The target is a DUF2147 domain-containing protein from Sphingomonadales.

Target sequence: MRKRFVLAAMGALMLPGAAQSQSFFSCKGNDGRFWGLHRVDGSSIQLWNPGKGWSQNLCAERECQITAEQIEMRWNTRSEGQYAYTDTRHHFSVNRRSGTGSLSYISDQWGYDGRPYTPNGWDPHSEGTTPGTCEKYADPEGGPPKF

Starting binder sequence: NVERVKEKLAEVASSTGEKILFSIMIQADEIKKLSKDEKKEVINFARKLIKEVTNEDVYAELERFLSYVKALLKSNQ

All structures and binding outcomes here are computer predictions, not measurements.

## Round 1: R64L

Consider R64L, which is predicted to worsen binding greatly. The binder's Arg64, on helix 4, hydrogen-bonds to the target's Ser107 and the backbone of Pro124, while resting against Gln109 and Ser126. With leucine there, the binder finds no reliable placement. Leucine is shorter and its side chain cannot donate hydrogen bonds, which suggests that this site needs arginine's reach and polar tip. The starting sequence remains the working design.

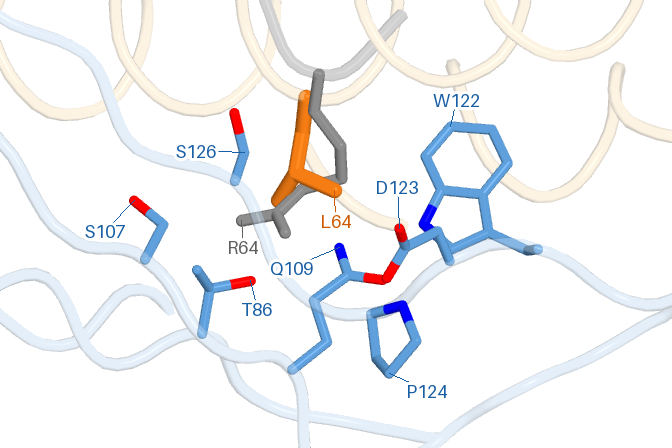
R64L near target Ser107, Gln109, Pro124 and Ser126, with the old side chain gray, the new one orange and the target's residues blue. Throughout, dashed lines are the polar contacts of just the one model drawn; the description keeps to bonds found in a majority of the models.

## Round 2: I20K/A28S/E61I

The predicted consequence of I20K/A28S/E61I is much weaker binding. On helix 2, Ile20 gives a backbone hydrogen bond to target Ser79 and Ala28 sits against target Asn120; on helix 4, Glu61 hydrogen-bonds to target Gln109.

In the variant the binder shifts. Lys20 only grazes target Glu80, Ser28 has no lasting partner, and Ile61 just brushes target Ser79. The binder's Arg64 also leaves target Ser126. With so much changing together, no single substitution can be blamed, and all three are dropped.

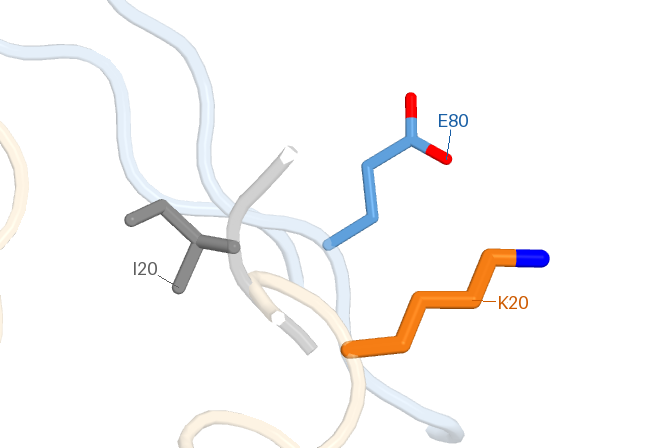
I20K beside target Glu80, with the old binder laid onto the new pose.

## Round 3: S67K

The binder is altered by S67K, and its predicted grip on the target tightens. Ser67, on helix 4, has no consistent contact with the target. Lysine reaches across to hydrogen-bond with the target's Ser126 and the backbone of Glu127. The gain probably comes from placing a long, flexible donor where serine is too short to engage, with no existing contact to give up. Lys67 joins the working design.

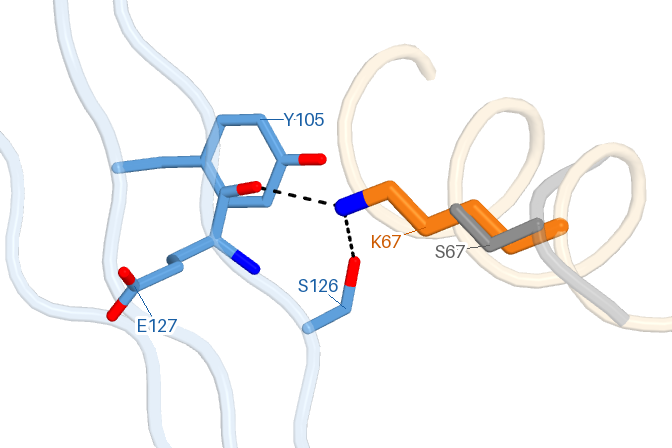
S67K with target Tyr105, Ser126 and Glu127.

## Round 4: A28R/D57L/R64Y

With A28R/D57L/R64Y in place, the binder is expected to bind far worse. No credible complex emerges, so only the old contacts can guide us. The binder's Asp57, on helix 4, hydrogen-bonds to target Thr77 and His90, which a leucine side chain cannot do. Tyrosine is a poor mimic of Arg64, and arginine adds considerable bulk where Ala28 meets target Asn120. Any of these could contribute, and none is kept.

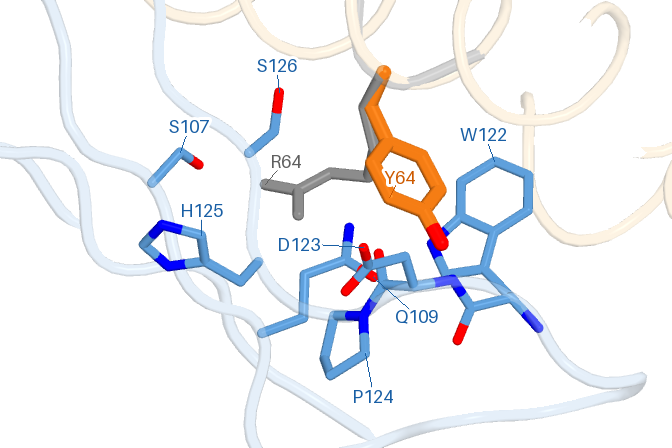
R64Y near target Ser107, Gln109, Pro124 and Ser126, with the variant laid onto the earlier design's pose.

## Round 5: D57S

D57S likely makes the binder much looser than the working design. Serine retains the hydrogen bond to target Thr77, but loses Asp57's bond to target His90 and its packing on Thr77. Farther away, the binder's Gly17 and Leu21 lose contacts with target Ser79, Tyr85 and Gln109. Being polar is apparently not enough here: a carboxylate can span Thr77 and His90, whereas a short hydroxyl reaches only the threonine. Asp57 stays.

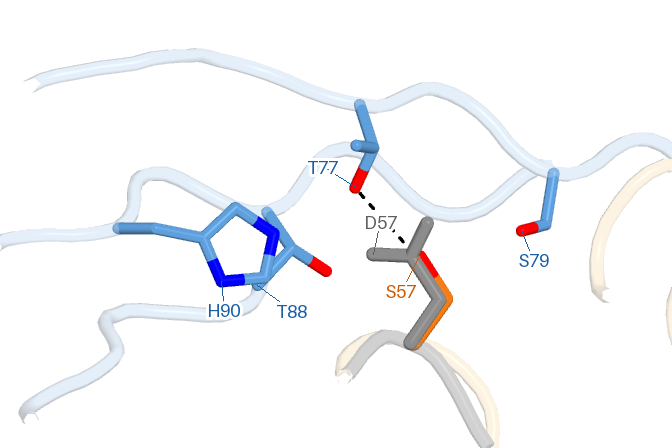
D57S among target Thr77, Ser79, Thr88 and His90.

## Round 6: L21M/E56K

Consider L21M/E56K, which sharply worsens predicted binding. In the working design, Leu21 on helix 2 lies against target Ala84, Tyr85 and Gln109, and Glu56 on helix 4 forms a salt bridge with target Arg33. The variant has no dependable binding arrangement. Methionine is a fairly conservative replacement, while lysine puts a positive charge opposite the target's arginine. The charge reversal is the likelier cause, although this pair cannot establish that. Both are discarded.

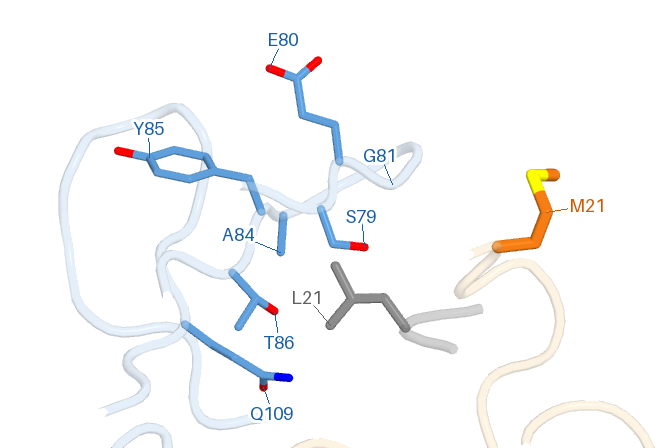
L21M near target Ala84, Tyr85 and Gln109, with the variant laid onto the earlier design's pose.

## Round 7: F22D/M25F

The computed consequence of F22D/M25F is strengthened binding. Both positions lie on helix 2. In the working design, Phe22 rests on the target's Gly81 and Gln82; aspartate keeps those contacts and adds a hydrogen bond to the Gln82 backbone. Met25 touches only target Tyr117, whereas Phe25 also reaches Ala84, Gln109 and Trp122.

A polar group seems to suit the loop backbone, and a broad ring the aromatic patch beside it, though their shares of the gain cannot be separated. The pair is carried forward, despite lost packing of binder Leu21 on target Gln109 and binder Glu56 on target Leu103.

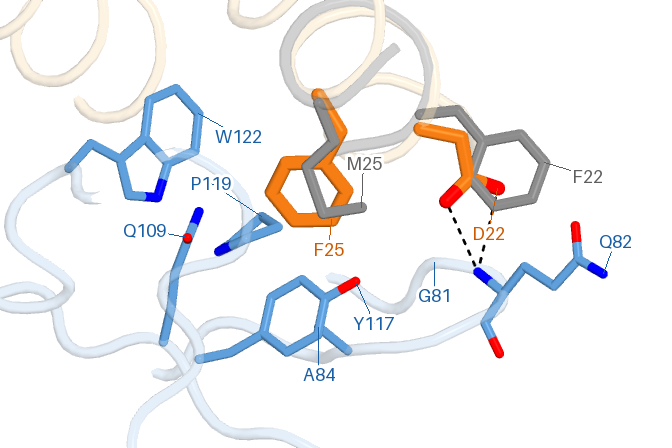
F22D/M25F with target Gly81, Gln82, Ala84, Gln109, Tyr117 and Trp122.

## Round 8: E61K

The binder is altered by E61K, which loosens its modelled grip. Glu61 now hydrogen-bonds to target Thr86 and Gln109, but lysine only skims Ser79 and Thr86 on the target. On helix 2, the binder's Leu21 and Asp22 also lose their hold on target Tyr85 and Gln82, respectively. Glutamate accepts hydrogen bonds and the lysine side chain only donates them, so this site appears to prefer an acceptor. Glu61 is retained.

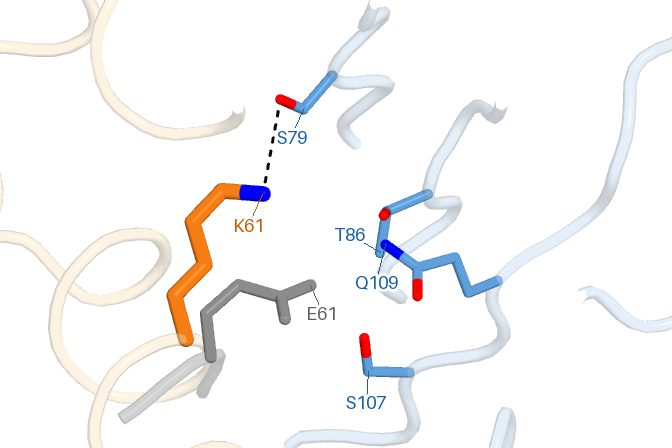
E61K with target Ser79, Thr86, Ser107 and Gln109.

## Round 9: I24L/R64I/Y68F

With I24L/R64I/Y68F in place, the binder is predicted to bind much more weakly. All three original residues touch the target's Trp122, Ile24 from helix 2 and the others from helix 4. Tyr68 also hydrogen-bonds to the backbone of target Asn120. The variant settles into no convincing position. It lacks both the tyrosine hydroxyl and the donors of Arg64; round 1 makes the arginine a strong suspect, without clearing the other changes. The working design is unchanged.

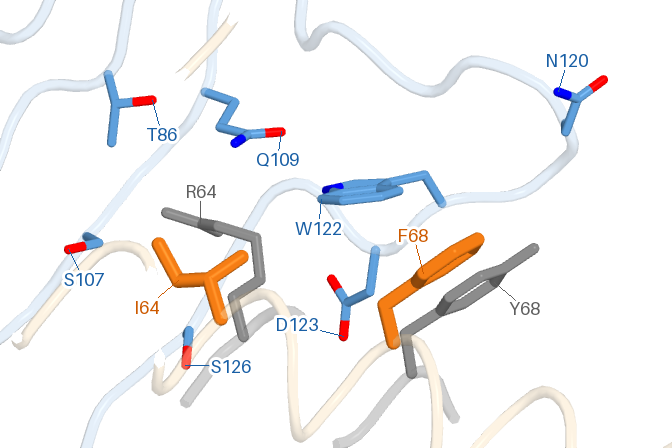
R64I/Y68F near target Ser107, Gln109, Asn120 and Trp122.

## Round 10: E63R

E63R likely makes the binder looser than the working design. Glu63, on helix 4, makes only glancing contact with target Tyr105, and arginine gains a hydrogen bond to the backbone of target Glu127. However, the binder's Lys67, one turn away, loses its bonds to target Tyr105 and Ser126, and binder Lys32 loses its bond to target Asn120.

Two positive side chains may be competing for the same stretch of target. New contacts elsewhere, including a bond from the backbone of binder Ala60 to target Ser126, evidently do not compensate. Glu63 stays.

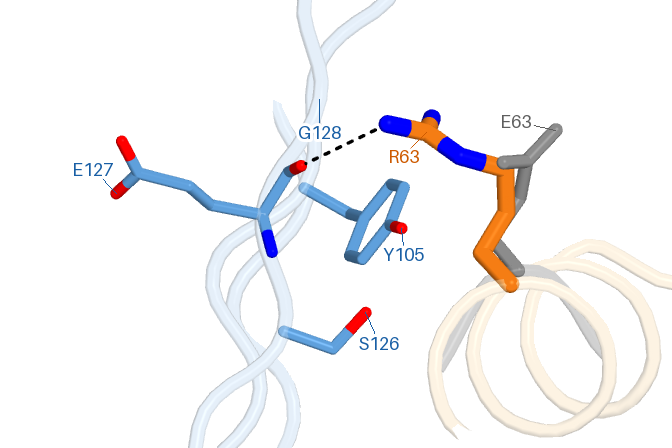
E63R with target Tyr105, Ser126, Glu127 and Gly128.

## Round 11: K32R/E56M/Y59F

Consider K32R/E56M/Y59F, which is expected to weaken binding severely. Arg32 on helix 2 reproduces lysine's contacts with target Asn120, and Phe59 on helix 4 packs on target Arg33 and Tyr105 just as tyrosine does. The visible change is at binder position 56, where methionine trades the salt bridge with target Arg33 for packing on His90, Leu103 and Tyr105. The binder's Lys67 also loses its bonds to target Tyr105 and Ser126.

As in round 6, the missing acid is a plausible cause, but it is not isolated. The set is rejected.

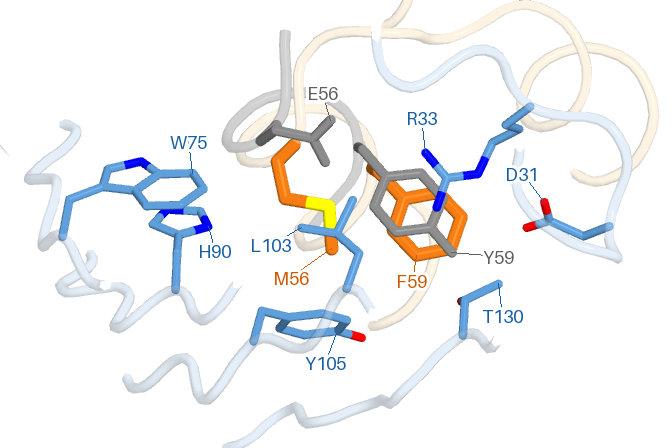
E56M/Y59F with target Arg33, His90, Leu103 and Tyr105.

## Round 12: I20G/K51E

The predicted consequence of I20G/K51E is weakened binding. By now Ile20 makes only faint contact with target Ser79, as does its replacement. Lys51, on helix 3, brushes target Asp31 and Arg33, and glutamate brushes only the latter.

These marginal contacts explain little. Glycine may destabilize helix 2, which would fit the lost packing of binder Leu21 on target Tyr85 and binder Ala28 on target Trp122. The binder's Glu61 also gives up its bond to target Thr86. Neither substitution is kept.

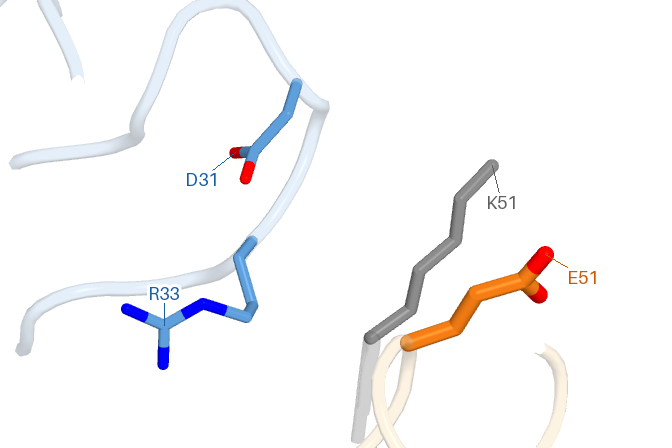
K51E beside target Asp31 and Arg33.

## Round 13: K32L/V53I/L62F

The binder is altered by K32L/V53I/L62F, and its computed grip tightens. Leu32 still packs on target Asn120, though without lysine's hydrogen bond. Ile53, in the loop before helix 4, keeps valine's backbone bond to target Arg33. Position 62, on helix 4, has no stable target contact as either leucine or phenylalanine.

The new contacts arise elsewhere. The binder's Glu63 bonds to and packs on target Tyr105, which binder Lys67 releases, and binder Phe65 meets target Trp122. The more hydrophobic side chains may adjust how the helices sit together, but the direct contacts do not explain the gain. All three enter the working design.

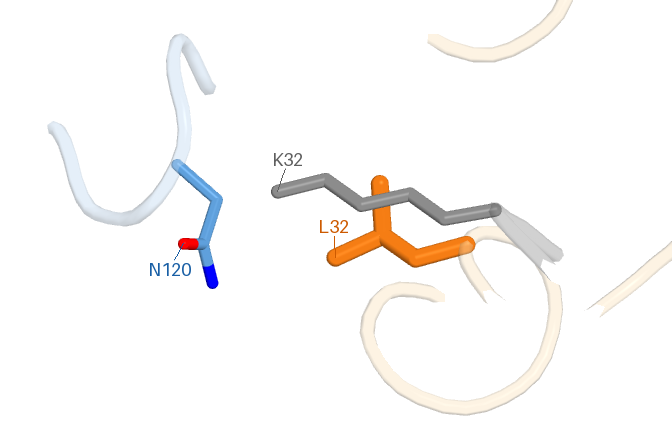
K32L beside target Asn120.

## Round 14: R64F/Y68F

With R64F/Y68F in place, predicted binding is far poorer. Phe64 touches a broad stretch of the target, including Thr86, Trp122 and His125, but cannot make arginine's hydrogen bonds to Ser107 and Pro124. Phe68 stays on target Trp122 while losing tyrosine's bond to Asn120 and contact with Gly121. The binder shifts, and its Leu21 leaves target Glu80, Gly81 and Tyr85. The lost polar groups may be what holds helix 4 in register. Both original residues stay.

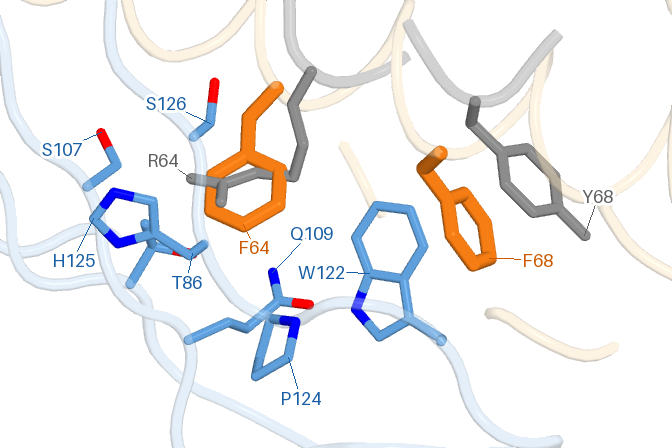
R64F/Y68F with target Ser107, Gln109, Trp122, Pro124 and Ser126.

## Round 15: D22K/R64Q

D22K/R64Q likely makes a far looser binder than the working design, and it yields no trustworthy complex. Lysine reverses the charge where the binder's Asp22 bonds to the backbone of target Gln82. Glutamine can donate hydrogen bonds, but it is neutral and shorter than Arg64, so it may fail to span target Ser107 and Pro124. The two effects cannot be untangled, and the pair is dropped.

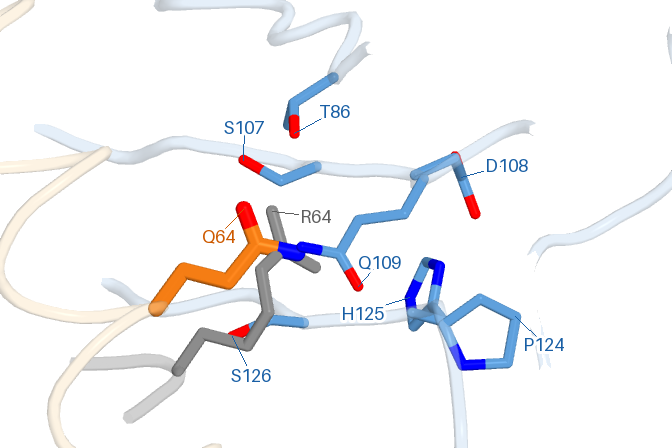
R64Q near target Ser107, Gln109, Pro124 and Ser126.

## Round 16: L21Q/R64F

Consider L21Q/R64F, which greatly worsens modelled binding. The binder's Leu21 covers target Ser79, Glu80, Gly81, Tyr85 and Thr86. Glutamine hydrogen-bonds to Thr86, but packs only on Gly81 and Ala84. Phe64 again lies on the target without arginine's hydrogen bonds. The binder's Ile24 also leaves target Trp122, and its Phe25 leaves target Ala84 and Gln109. Either substitution could be disturbing helix 2, and neither is retained.

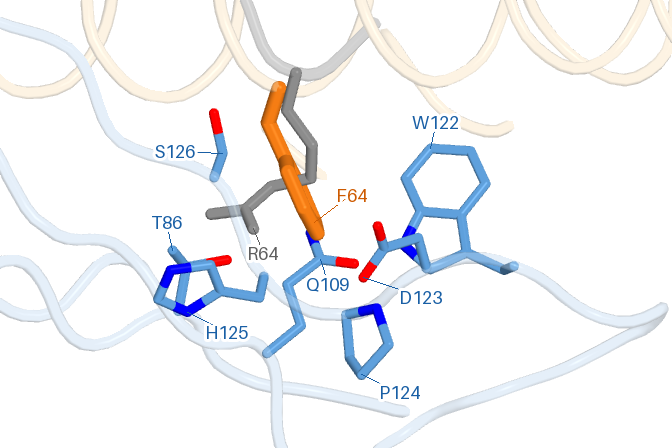
R64F with target Gln109, Trp122, Pro124, His125 and Ser126.

## Round 17: K51R/E56D

The expected consequence of K51R/E56D is roughly preserved binding. Lys51 now hydrogen-bonds to the backbone of target Asp31, whereas arginine only grazes the target from Asp31 to Phe34. Asp56, although shorter than glutamate, maintains the salt bridge with target Arg33, and binder Arg64 gains a bond to the backbone of target Asp123.

Set beside rounds 6 and 11, this suggests that charge matters more than length at binder position 56. With no clear gain, the working design stays as it is.

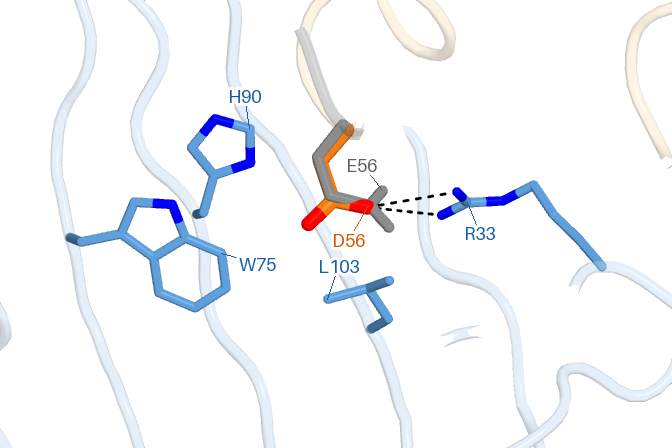
E56D with target Arg33, Trp75, His90 and Leu103.

## Round 18: L21Q

The binder is altered by L21Q alone, and its predicted grip loosens. Glutamine hydrogen-bonds to target Ser79 and Thr86, but gives up leucine's broad packing. The binder's Glu61 meanwhile loses its own bond to Thr86, and binder Tyr68 leaves target Gly121. The new bonds apparently do not repay the lost nonpolar contact, perhaps because Gln21 takes over a partner that Glu61 already uses. Leu21 is kept.

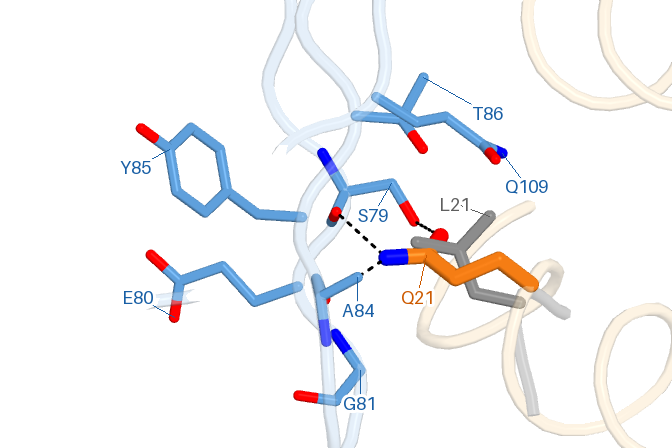
L21Q with target Ser79, Glu80, Gly81, Tyr85 and Thr86.

## Round 19: R64F

With R64F alone in place, the binder is predicted to bind far worse. The ring packs on target Thr86, Ser107, Gln109 and Pro124 through Ser126, but the hydrogen bonds to Ser107 and Pro124 are gone, as is the contact with Trp122. The binder's Leu21, Asp22 and Phe25 each lose some packing too.

This substitution is thus enough by itself to cause a large drop like those in rounds 14 and 16. Wider surface contact does not appear to replace arginine's charged, hydrogen-bonding tip. Arg64 stays.

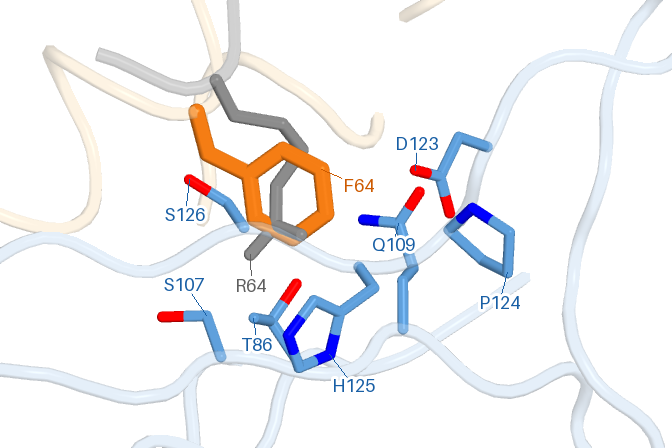
R64F with target Thr86, Ser107, Gln109, Pro124, His125 and Ser126.

## What the predictions favor

The best design is the one reached in round 13, carrying F22D/M25F/K32L/V53I/L62F/S67K. It has a confidently modelled interface and is predicted to bind far better than the starting binder.

Final binder sequence: NVERVKEKLAEVASSTGEKILDSIFIQADEILKLSKDEKKEVINFARKLIKEITNEDVYAEFERFLKYVKALLKSNQ

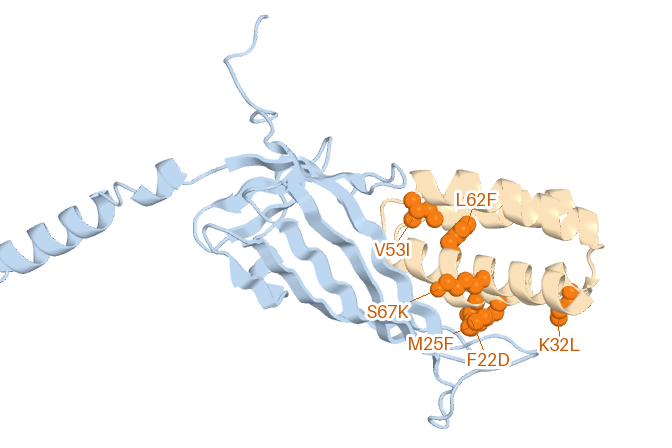
The whole final complex, with the target pale blue, the binder pale orange and the side chains that differ from the start as orange spheres.

On the binder's helix 4, the predictions favor specific polar side chains. Single substitutions support Arg64 for target Ser107 and Pro124, Asp57 for Thr77 and His90, Glu61 for Thr86 and Gln109, and Lys67 for Ser126 and Glu127. Combined substitutions suggest that binder position 56 needs an acid, either glutamate or aspartate, facing target Arg33.

On helix 2, they favor nonpolar Leu21 against the target's Ser79 to Thr86 segment. Asp22 at target Gln82 and aromatic Phe25 at target Tyr117 and Trp122 are supported as a pair, and the binder's Leu32, Ile53 and Phe62 only as a group. The binder's Ile24, Ala28, Phe65 and Tyr68 also surround target Trp122, though their individual contributions are untested.

Above all, the predictions argue against replacing the binder's Arg64 or shortening its Asp57 to serine. They also disfavor lysine at binder position 61, arginine at 63 alongside Lys67, glutamine at 21, and combinations that remove the acid at 56. New contacts fare best when the established polar anchors remain in place.